# A minibinder against bacterial 6-carboxy-5,6,7,8-tetrahydropterin synthase

The binder covers a patch of bacterial 6-carboxy-5,6,7,8-tetrahydropterin synthase made of short stretches of strand, the neighbouring loops and a little helix. This surface mixes histidines and charged side chains with alanine, leucine and tyrosine. Every structure and effect described here comes from a structural model and, however plausible, has not been checked by experiment.

Target sequence: MVEITKRFGFEAAHLLPRVPEGHKCRRLHGHSFRFKVRVRGEVSPETGWLMDFGEITGIVQPLVTNELDHRYLNDIKGLENPTSEQLAIWLWSRIKPLLPDLCEIEVSETCTSSCIYRGT

Starting binder, 86 residues: LTKKEMIERFREFFEQMARETGDEEYQNMANFFADFEDYSDEKFLSFAAHFMKHFGDKDLSDYFNKNGLSDFFEELREFLREFENA

A model of the two together, with the target as the first chain:
């Protein structure tokens, strides 16, 4: 069994969750999001790989481009409070049906912290 | 109203807010709006409509009135309101 990973990123905006009228409504954040998709499986004896990285990109990049990048995340169903945990769960729910061997989503909001979700 | 003109006005607003408050998040928002030059008009308008819905009109209105751009702001509000409702 081997694991392979592919990293993705996007920029999106969100409001702070706590918003008193007048003050907090004015505080949109632009934010850089990074995440990693991990797939686990057996190496094919015919190809010598688990799967083509391009296949992972072909599944995940359209989701990023069409639904996440330069979007207001708080209006996306399931991301009304877009923490790293909620984003990881949201990403899993969208990717897992198209990538059955997906074993992990890791969302990094800082260089020193991340959230890992494994589908449970 | 063109995407480029709208982006410039939003960028200028956030840059002024950043200068007046010293809050780095306003400069981040200015940069975020500037990035839309590389995106489709539809993507920008969708974002701008949601932004106007959630961001208080008072600060933007005061900014545009103070800078002699009240006609622009009124056109912007009506244009984006129509887009949001579509």
């Amino acid at each position: 069994m081997v694991e392979i990973t592919k990293r993705f990123g996007f920029e999106a905006a969100h409001l702070l969750p706590r918003v008193p009228e007048g003050h907090k409504c004015r505080r949109l954040h632009g934010h850089s999001f990074r995440f990693k998709v991990r797939v686990r499986g057996e190496v094919s004896p015919e190809t010598g790989w688990l799967m083509d990285f391009g296949e992972i990109t072909g599944i995940v990049q359209p989701l990023v481009t069409n639904e996440l990048d330069h979007r207001y995340l708080n209006d996306i169903k399931g991301l009304e409070n877009p923490t790293s945990e909620q984003l990881a769960i949201w990403l899993w729910s969208r990717i897992k049906p198209l990538l059955p061997d997906l074993c992990e989503i890791e969302v990094s909001e800082t260089c020193t912290s991340s959230c890992i979700y494994r589908g449970t | 109203l063109t995407k480029k003109e709208m982006i410039e006005r939003f960028r200028e607003f956030f840059e002024q807010m950043a200068r007046e408050t010293g809050d780095e998040e306003y400069q981040n928002m200015a940069n975020f709006f500037a990035d839309f030059e590389d995106y489709s008009d539809e993507k920008f308008l969708s974002f701008a409509a949601h932004f106007m819905k959630h961001f208080g009109d008072k600060d933007l209105s005061d900014y545009f009135n103070k800078n002699g751009l009240s006609d622009f702001f009124e056109e912007l509000r009506e244009f984006l309101r129509e887009f949001e409702n579509a």

The starting binder meets the target through helix 2, helix 3 and the loop between them. Each design is made from the current lead and compared with it, and the starting binder is the first lead. Target residues are always marked as such, and all other residues belong to the binder.

## Helices 2 and 3 across the target's strands and loops

Design 1 combines E25F, F32S and F55W, and is predicted to bind far worse. In the lead, E25 rests against target H29, F32 lies across target E11, A12, A13 and H70, and F55 has no stable contact. The variant cannot be placed reliably on the target. Serine covers much less surface than phenylalanine, so the loss of F32 is a plausible cause, but the three changes are not separated.

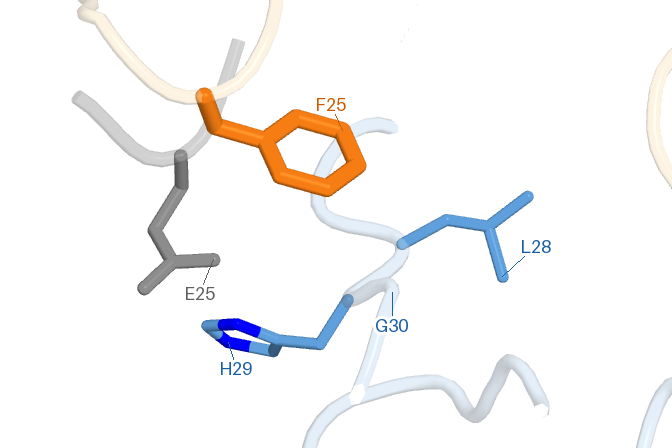
E25F laid onto the earlier design's pose near target L28, H29 and G30, with the old side chain gray, the new one orange and target residues blue. The close-ups each come from a single predicted structure, whose polar contacts are dashed; the text counts only contacts that most of the models share.

Design 2 carries F47W, F55W and G56L, and the predicted effect is negative. F47, on helix 3, normally sits against target A13, R71 and Y72, while neither F55 nor the loop residue G56 touches the target consistently. The model finds no convincing binding mode. Tryptophan may be too large for the space F47 fills, although the added bulk at 55 and 56 could also disturb the end of the helix.

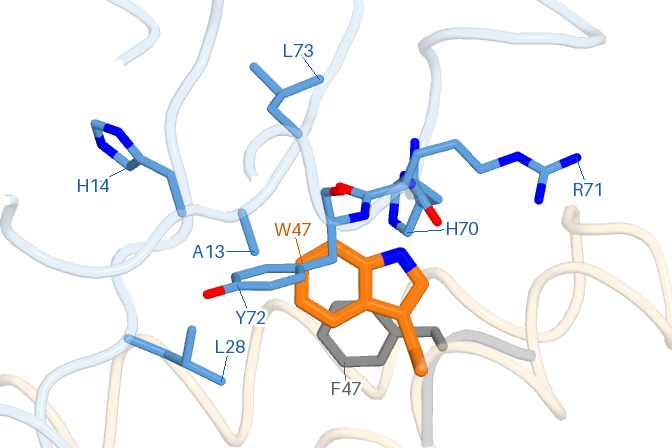
F47W laid onto the earlier design's pose, among target residues including A13, H70, R71 and Y72.

Design 3 makes the single change D35G, which is predicted to weaken binding. D35, on helix 2, lies against target H70 and hydrogen-bonds to it, and with glycine there the binder's placement becomes uncertain. A carboxylate is a good partner for a histidine ring, and glycine both removes that partner and tends to loosen a helix. Either effect could explain the result.

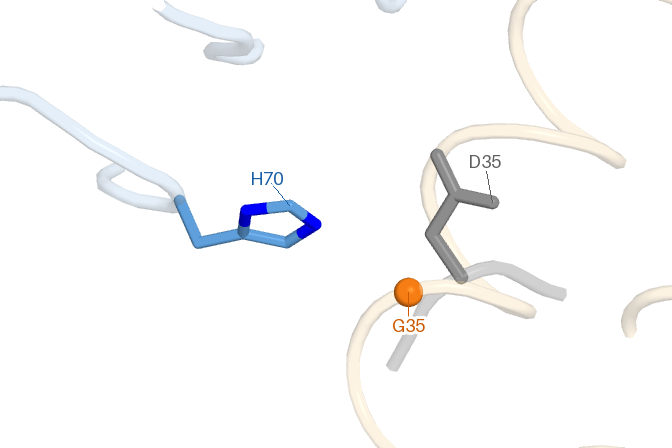
D35G beside target H70.

In design 4, E25D is predicted to be neutral. The shorter acid keeps the contact with target H29 and adds a salt bridge to target K24. That bridge brings no evident gain, perhaps because charge pairs at the edge of an interface compete with water. The lead keeps E25.

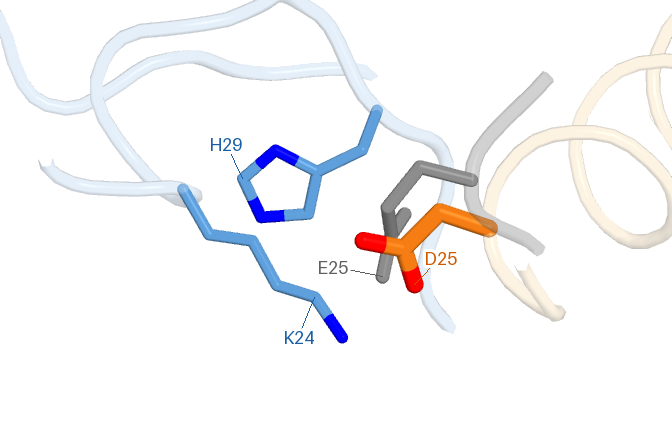
E25D with target K24 and H29.

Design 5 brings together F36V, F47A and G56M, and is predicted to be strongly deleterious. F36 had rested on target H70 and F47 on target A13, R71 and Y72, whereas G56 had no regular partner. No dependable complex emerges. Shrinking both rings probably leaves a hollow in the middle of the interface, though the share of each change is unknown.

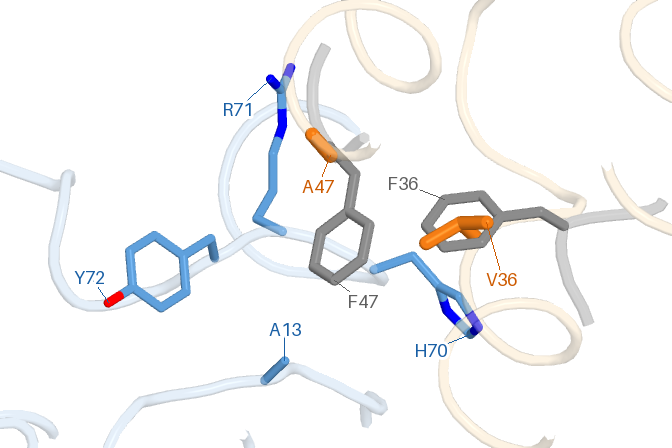
F47A and F36V laid onto the earlier design's pose, with target A13, H70, R71 and Y72.

## Around target H70 and Y72, and behind the binding face

Design 6 has H50N, F51L and D59N, with no appreciable change in predicted binding. On helix 3, H50 touches target Y72 and D75 and hydrogen-bonds to the latter. Asparagine keeps that bond but gives up the tyrosine contact. Next door, leucine retains the contact of F51 with target L28 and also reaches target Y72, which may compensate. Position 59, on helix 4, makes no lasting contact in either form.

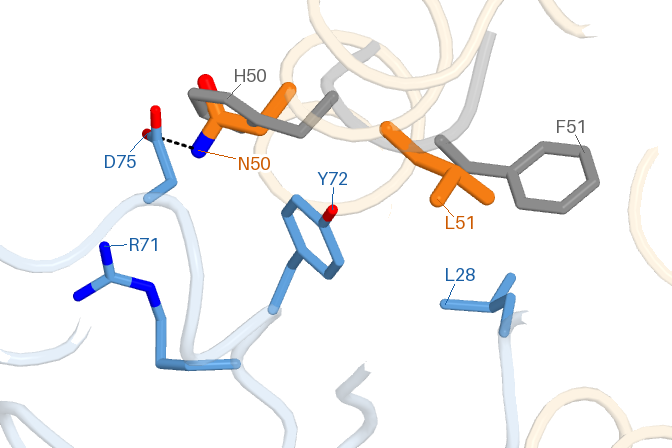
H50N and F51L with target L28, R71, Y72 and D75.

Design 7 introduces F13Y, and its predicted effect is negligible. This helix 1 position does not engage the target with either side chain. The added hydroxyl appears to be tolerated, but it contributes nothing to the interface.

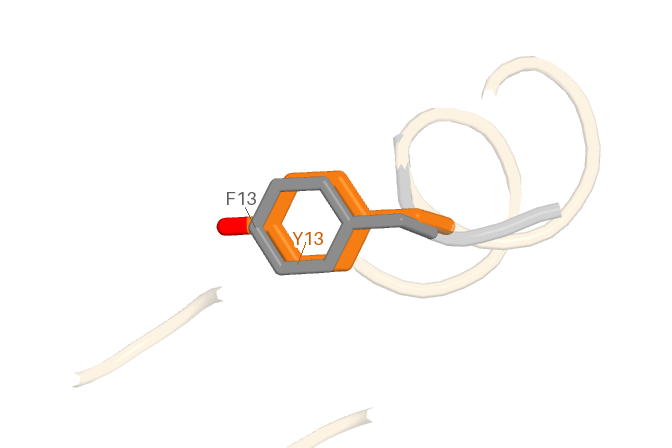
F13Y, with no target residue near enough to be drawn.

With F36Y, F55L and G56A, design 8 is predicted to bind about as well as the lead. Tyrosine preserves the contact of F36 with target H70 and adds a hydrogen bond to that residue's backbone, and K43 now touches target R71. Positions 55 and 56 still have no stable partner. Keeping a ring at 36 seems compatible with the site, but the extra hydrogen bond gives no net advantage in this combination.

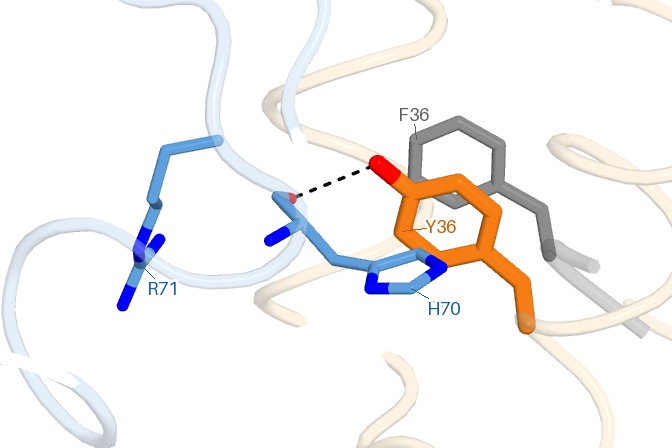
F36Y next to target H70 and R71.

Design 9 combines E25D, Y39L and F47W, and is predicted to bind worse. In the lead, the loop residue Y39 touches and hydrogen-bonds to target D69 and H70, E25 meets target H29, and F47 lies against target A13, R71 and Y72. The variant has no well-defined position on the target. Since E25D is neutral alone, suspicion falls on the other two changes. F47W also appears in design 2, which fits the idea of an oversized ring without proving it.

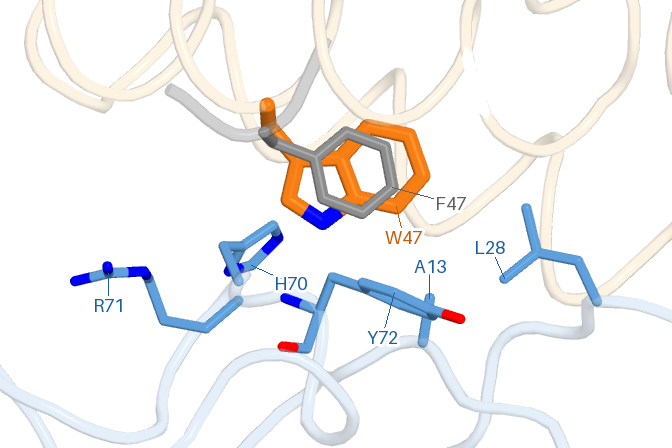
F47W among target A13, L28, H70, R71 and Y72.

## The edge at target D75 and the binder's last helix

Design 10 makes the single change H50A, which is predicted to be beneficial. Alanine stays against target Y72 but loses the histidine's contact and hydrogen bond with target D75. That bond is evidently dispensable, and one reading is that a small side chain lets helix 3 settle more comfortably against the tyrosine. Alanine also favors helix formation. This design becomes the current lead, and H50A is carried forward.

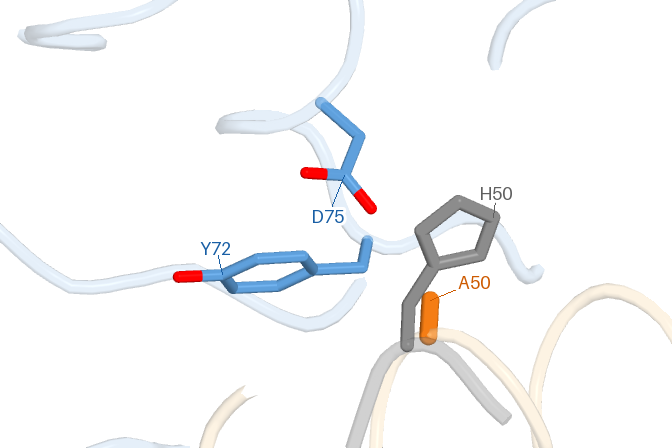
H50A facing target Y72 and D75.

In design 11, F79E leaves predicted binding essentially unchanged. Position 79, on helix 5, has no steady contact before or after. Elsewhere, Y26 gains a hydrogen bond to target R27, while F55 loses a contact that it makes with target L15 in the new lead. These indirect shifts may offset each other, and the change is not kept.

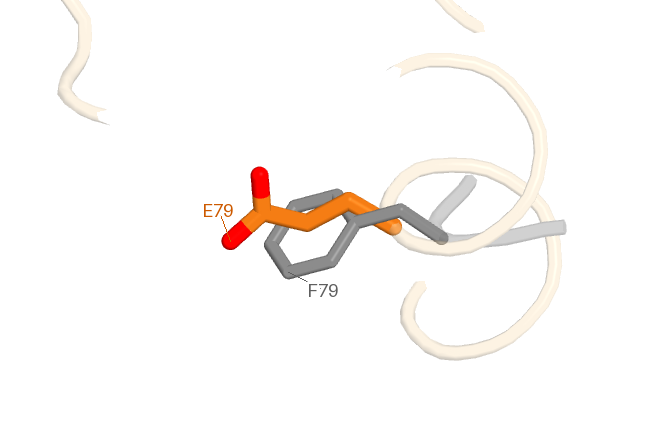
F79E, which has no target residue close enough to show.

Design 12 tries A50M, and the predicted effect is negative. Methionine touches target Y72, as alanine does. Y26 gains a hydrogen bond to target R27 and Y39 comes against target D69, but D35 loses its hydrogen bond to target H70. The longer side chain may shift the binder enough to disturb that bond. Alanine fares better than both histidine and methionine, which suggests that size matters here more than hydrophobicity.

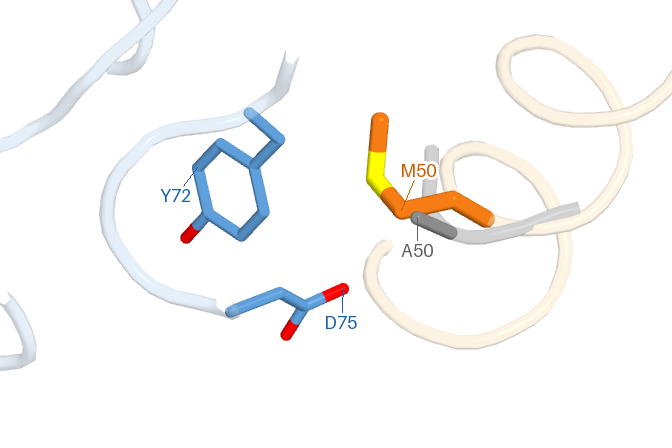
A50M facing target Y72 and D75.

## The loops at target R27 and D69, and helix 4

Design 13 carries D23Q, Y26R and Y39F, and is predicted to weaken binding sharply. In the current lead, the loop residue D23 forms a salt bridge with target R27, Y26 grazes the same arginine, and Y39 hydrogen-bonds to target D69 and H70. The model cannot settle on a complex for the variant. Removing an acid and adding an arginine beside target R27 plausibly turns attraction into repulsion. Y39F also removes a hydroxyl, and its part cannot be singled out.

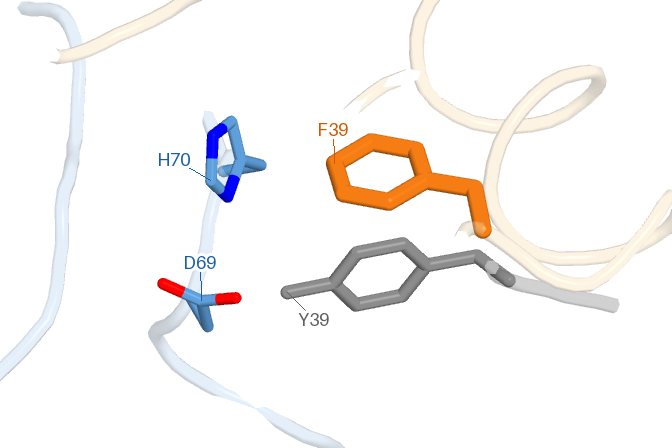
Y39F near target D69 and H70.

For D59E, in design 14, the prediction is neutral. Neither acid holds a contact with the target from helix 4. Y39 comes against target D69, and K43 moves close to the like-charged target R71, with no net consequence. The lead stays as it is.

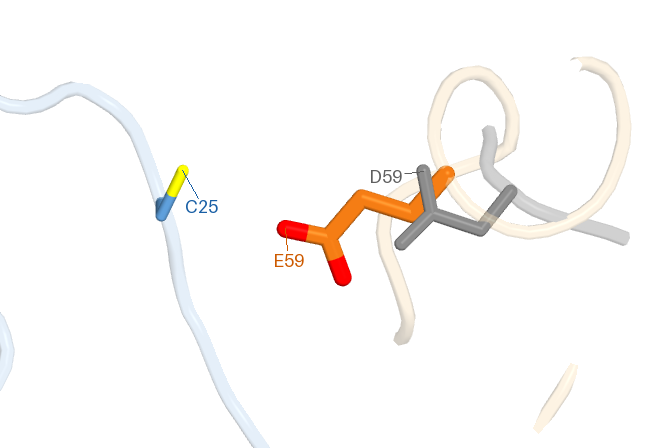
D59E, with target C25 nearby.

Design 15 combines Y39L, F51Y and D59E, and is predicted to bind far better. Leucine keeps the contact of Y39 with target H70 but gives up the hydrogen bonds to target D69 and H70. Y51 lies against target L28 as F51 did, and E59 remains without a partner. Elsewhere, K43 gains a salt bridge with target D69, and H54 comes against target D75.

The smaller residue at 39 may leave target D69 free to pair with K43, but no single change can be credited. D59E is neutral alone, F51Y is not tried alone, and Y39L also occurs in the weaker design 9, alongside F47W and before H50A. This design becomes the current lead with all three changes.

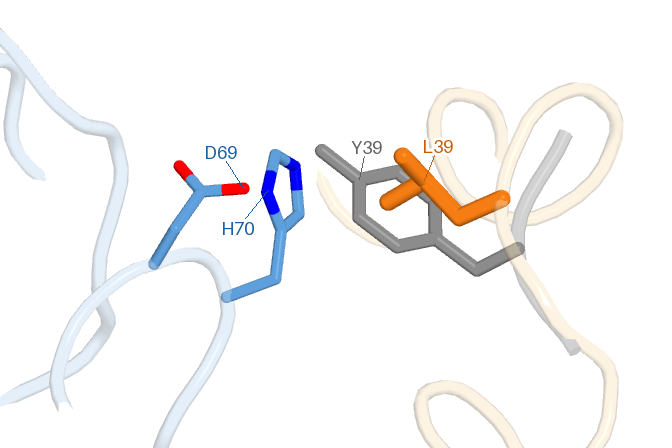
Y39L near target D69 and H70.

Design 16 adds E25D, E37L and Y63F, which together are predicted to be neutral. D25 touches target H29 as E25 does, this time without the salt bridge to target K24 seen in design 4. Position 37 on helix 2 and position 63 on helix 4 have no regular contact before or after. The interface seems largely indifferent to these changes, and none is retained.

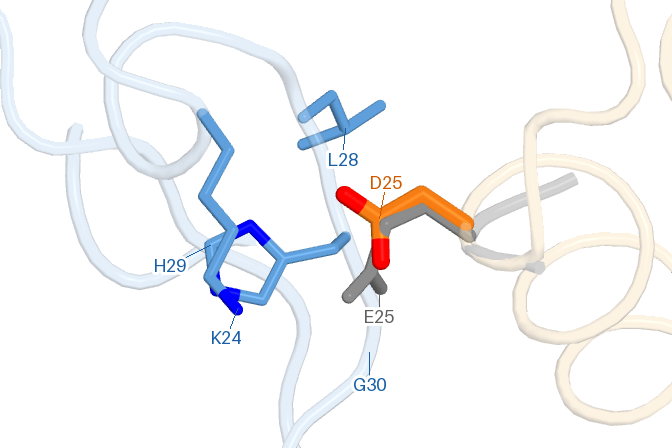
E25D with target K24, L28, H29 and G30.

## The interface as a whole

The best design overall is design 15, which differs from the start by Y39L, H50A, F51Y and D59E. It is predicted to bind far better than the starting binder, and its interface is modelled with confidence.

Final sequence: LTKKEMIERFREFFEQMARETGDEEYQNMANFFADFEDLSDEKFLSFAAAYMKHFGDKELSDYFNKNGLSDFFEELREFLREFENA

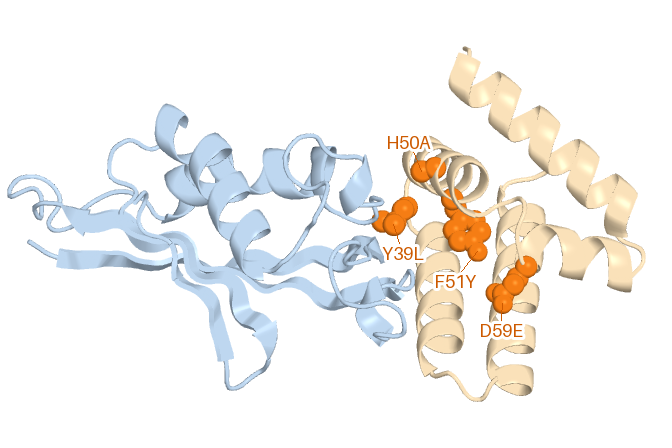
The whole final complex, with the target pale blue, the binder pale orange and the side chains that differ from the start as orange spheres.

The predictions favor an aromatic centre, with F32 across target E11 to A13 and H70, F36 on target H70, and F47 against target A13, R71 and Y72. Tyrosine appears acceptable at 36. Designs that shrink these rings or enlarge F47 are all predicted to bind worse, though each carries other changes too. Beside this centre, M29, Y51 and F55 cover target L28, and F55 also reaches target L15 and Y72.

Among the polar contacts, the clearest support is for an acid at 35 facing target H70. The final model also pairs D23 with target R27, K43 with target D69, N28 with the backbone of target G30, and H54 with target D75. Either acid serves at 25, against target H29. Alanine is the preferred residue of those tried at 50, next to target Y72, and leucine at 39 is favored in the company of A50, Y51 and E59.

The predictions argue against glycine at 35, a long side chain at 50 and, less certainly, a more positive binder surface opposite target R27. They give little reason to add polar contacts for their own sake, or to expect gains from lone changes at 13, 59 or 79, which have no steady contact with the target.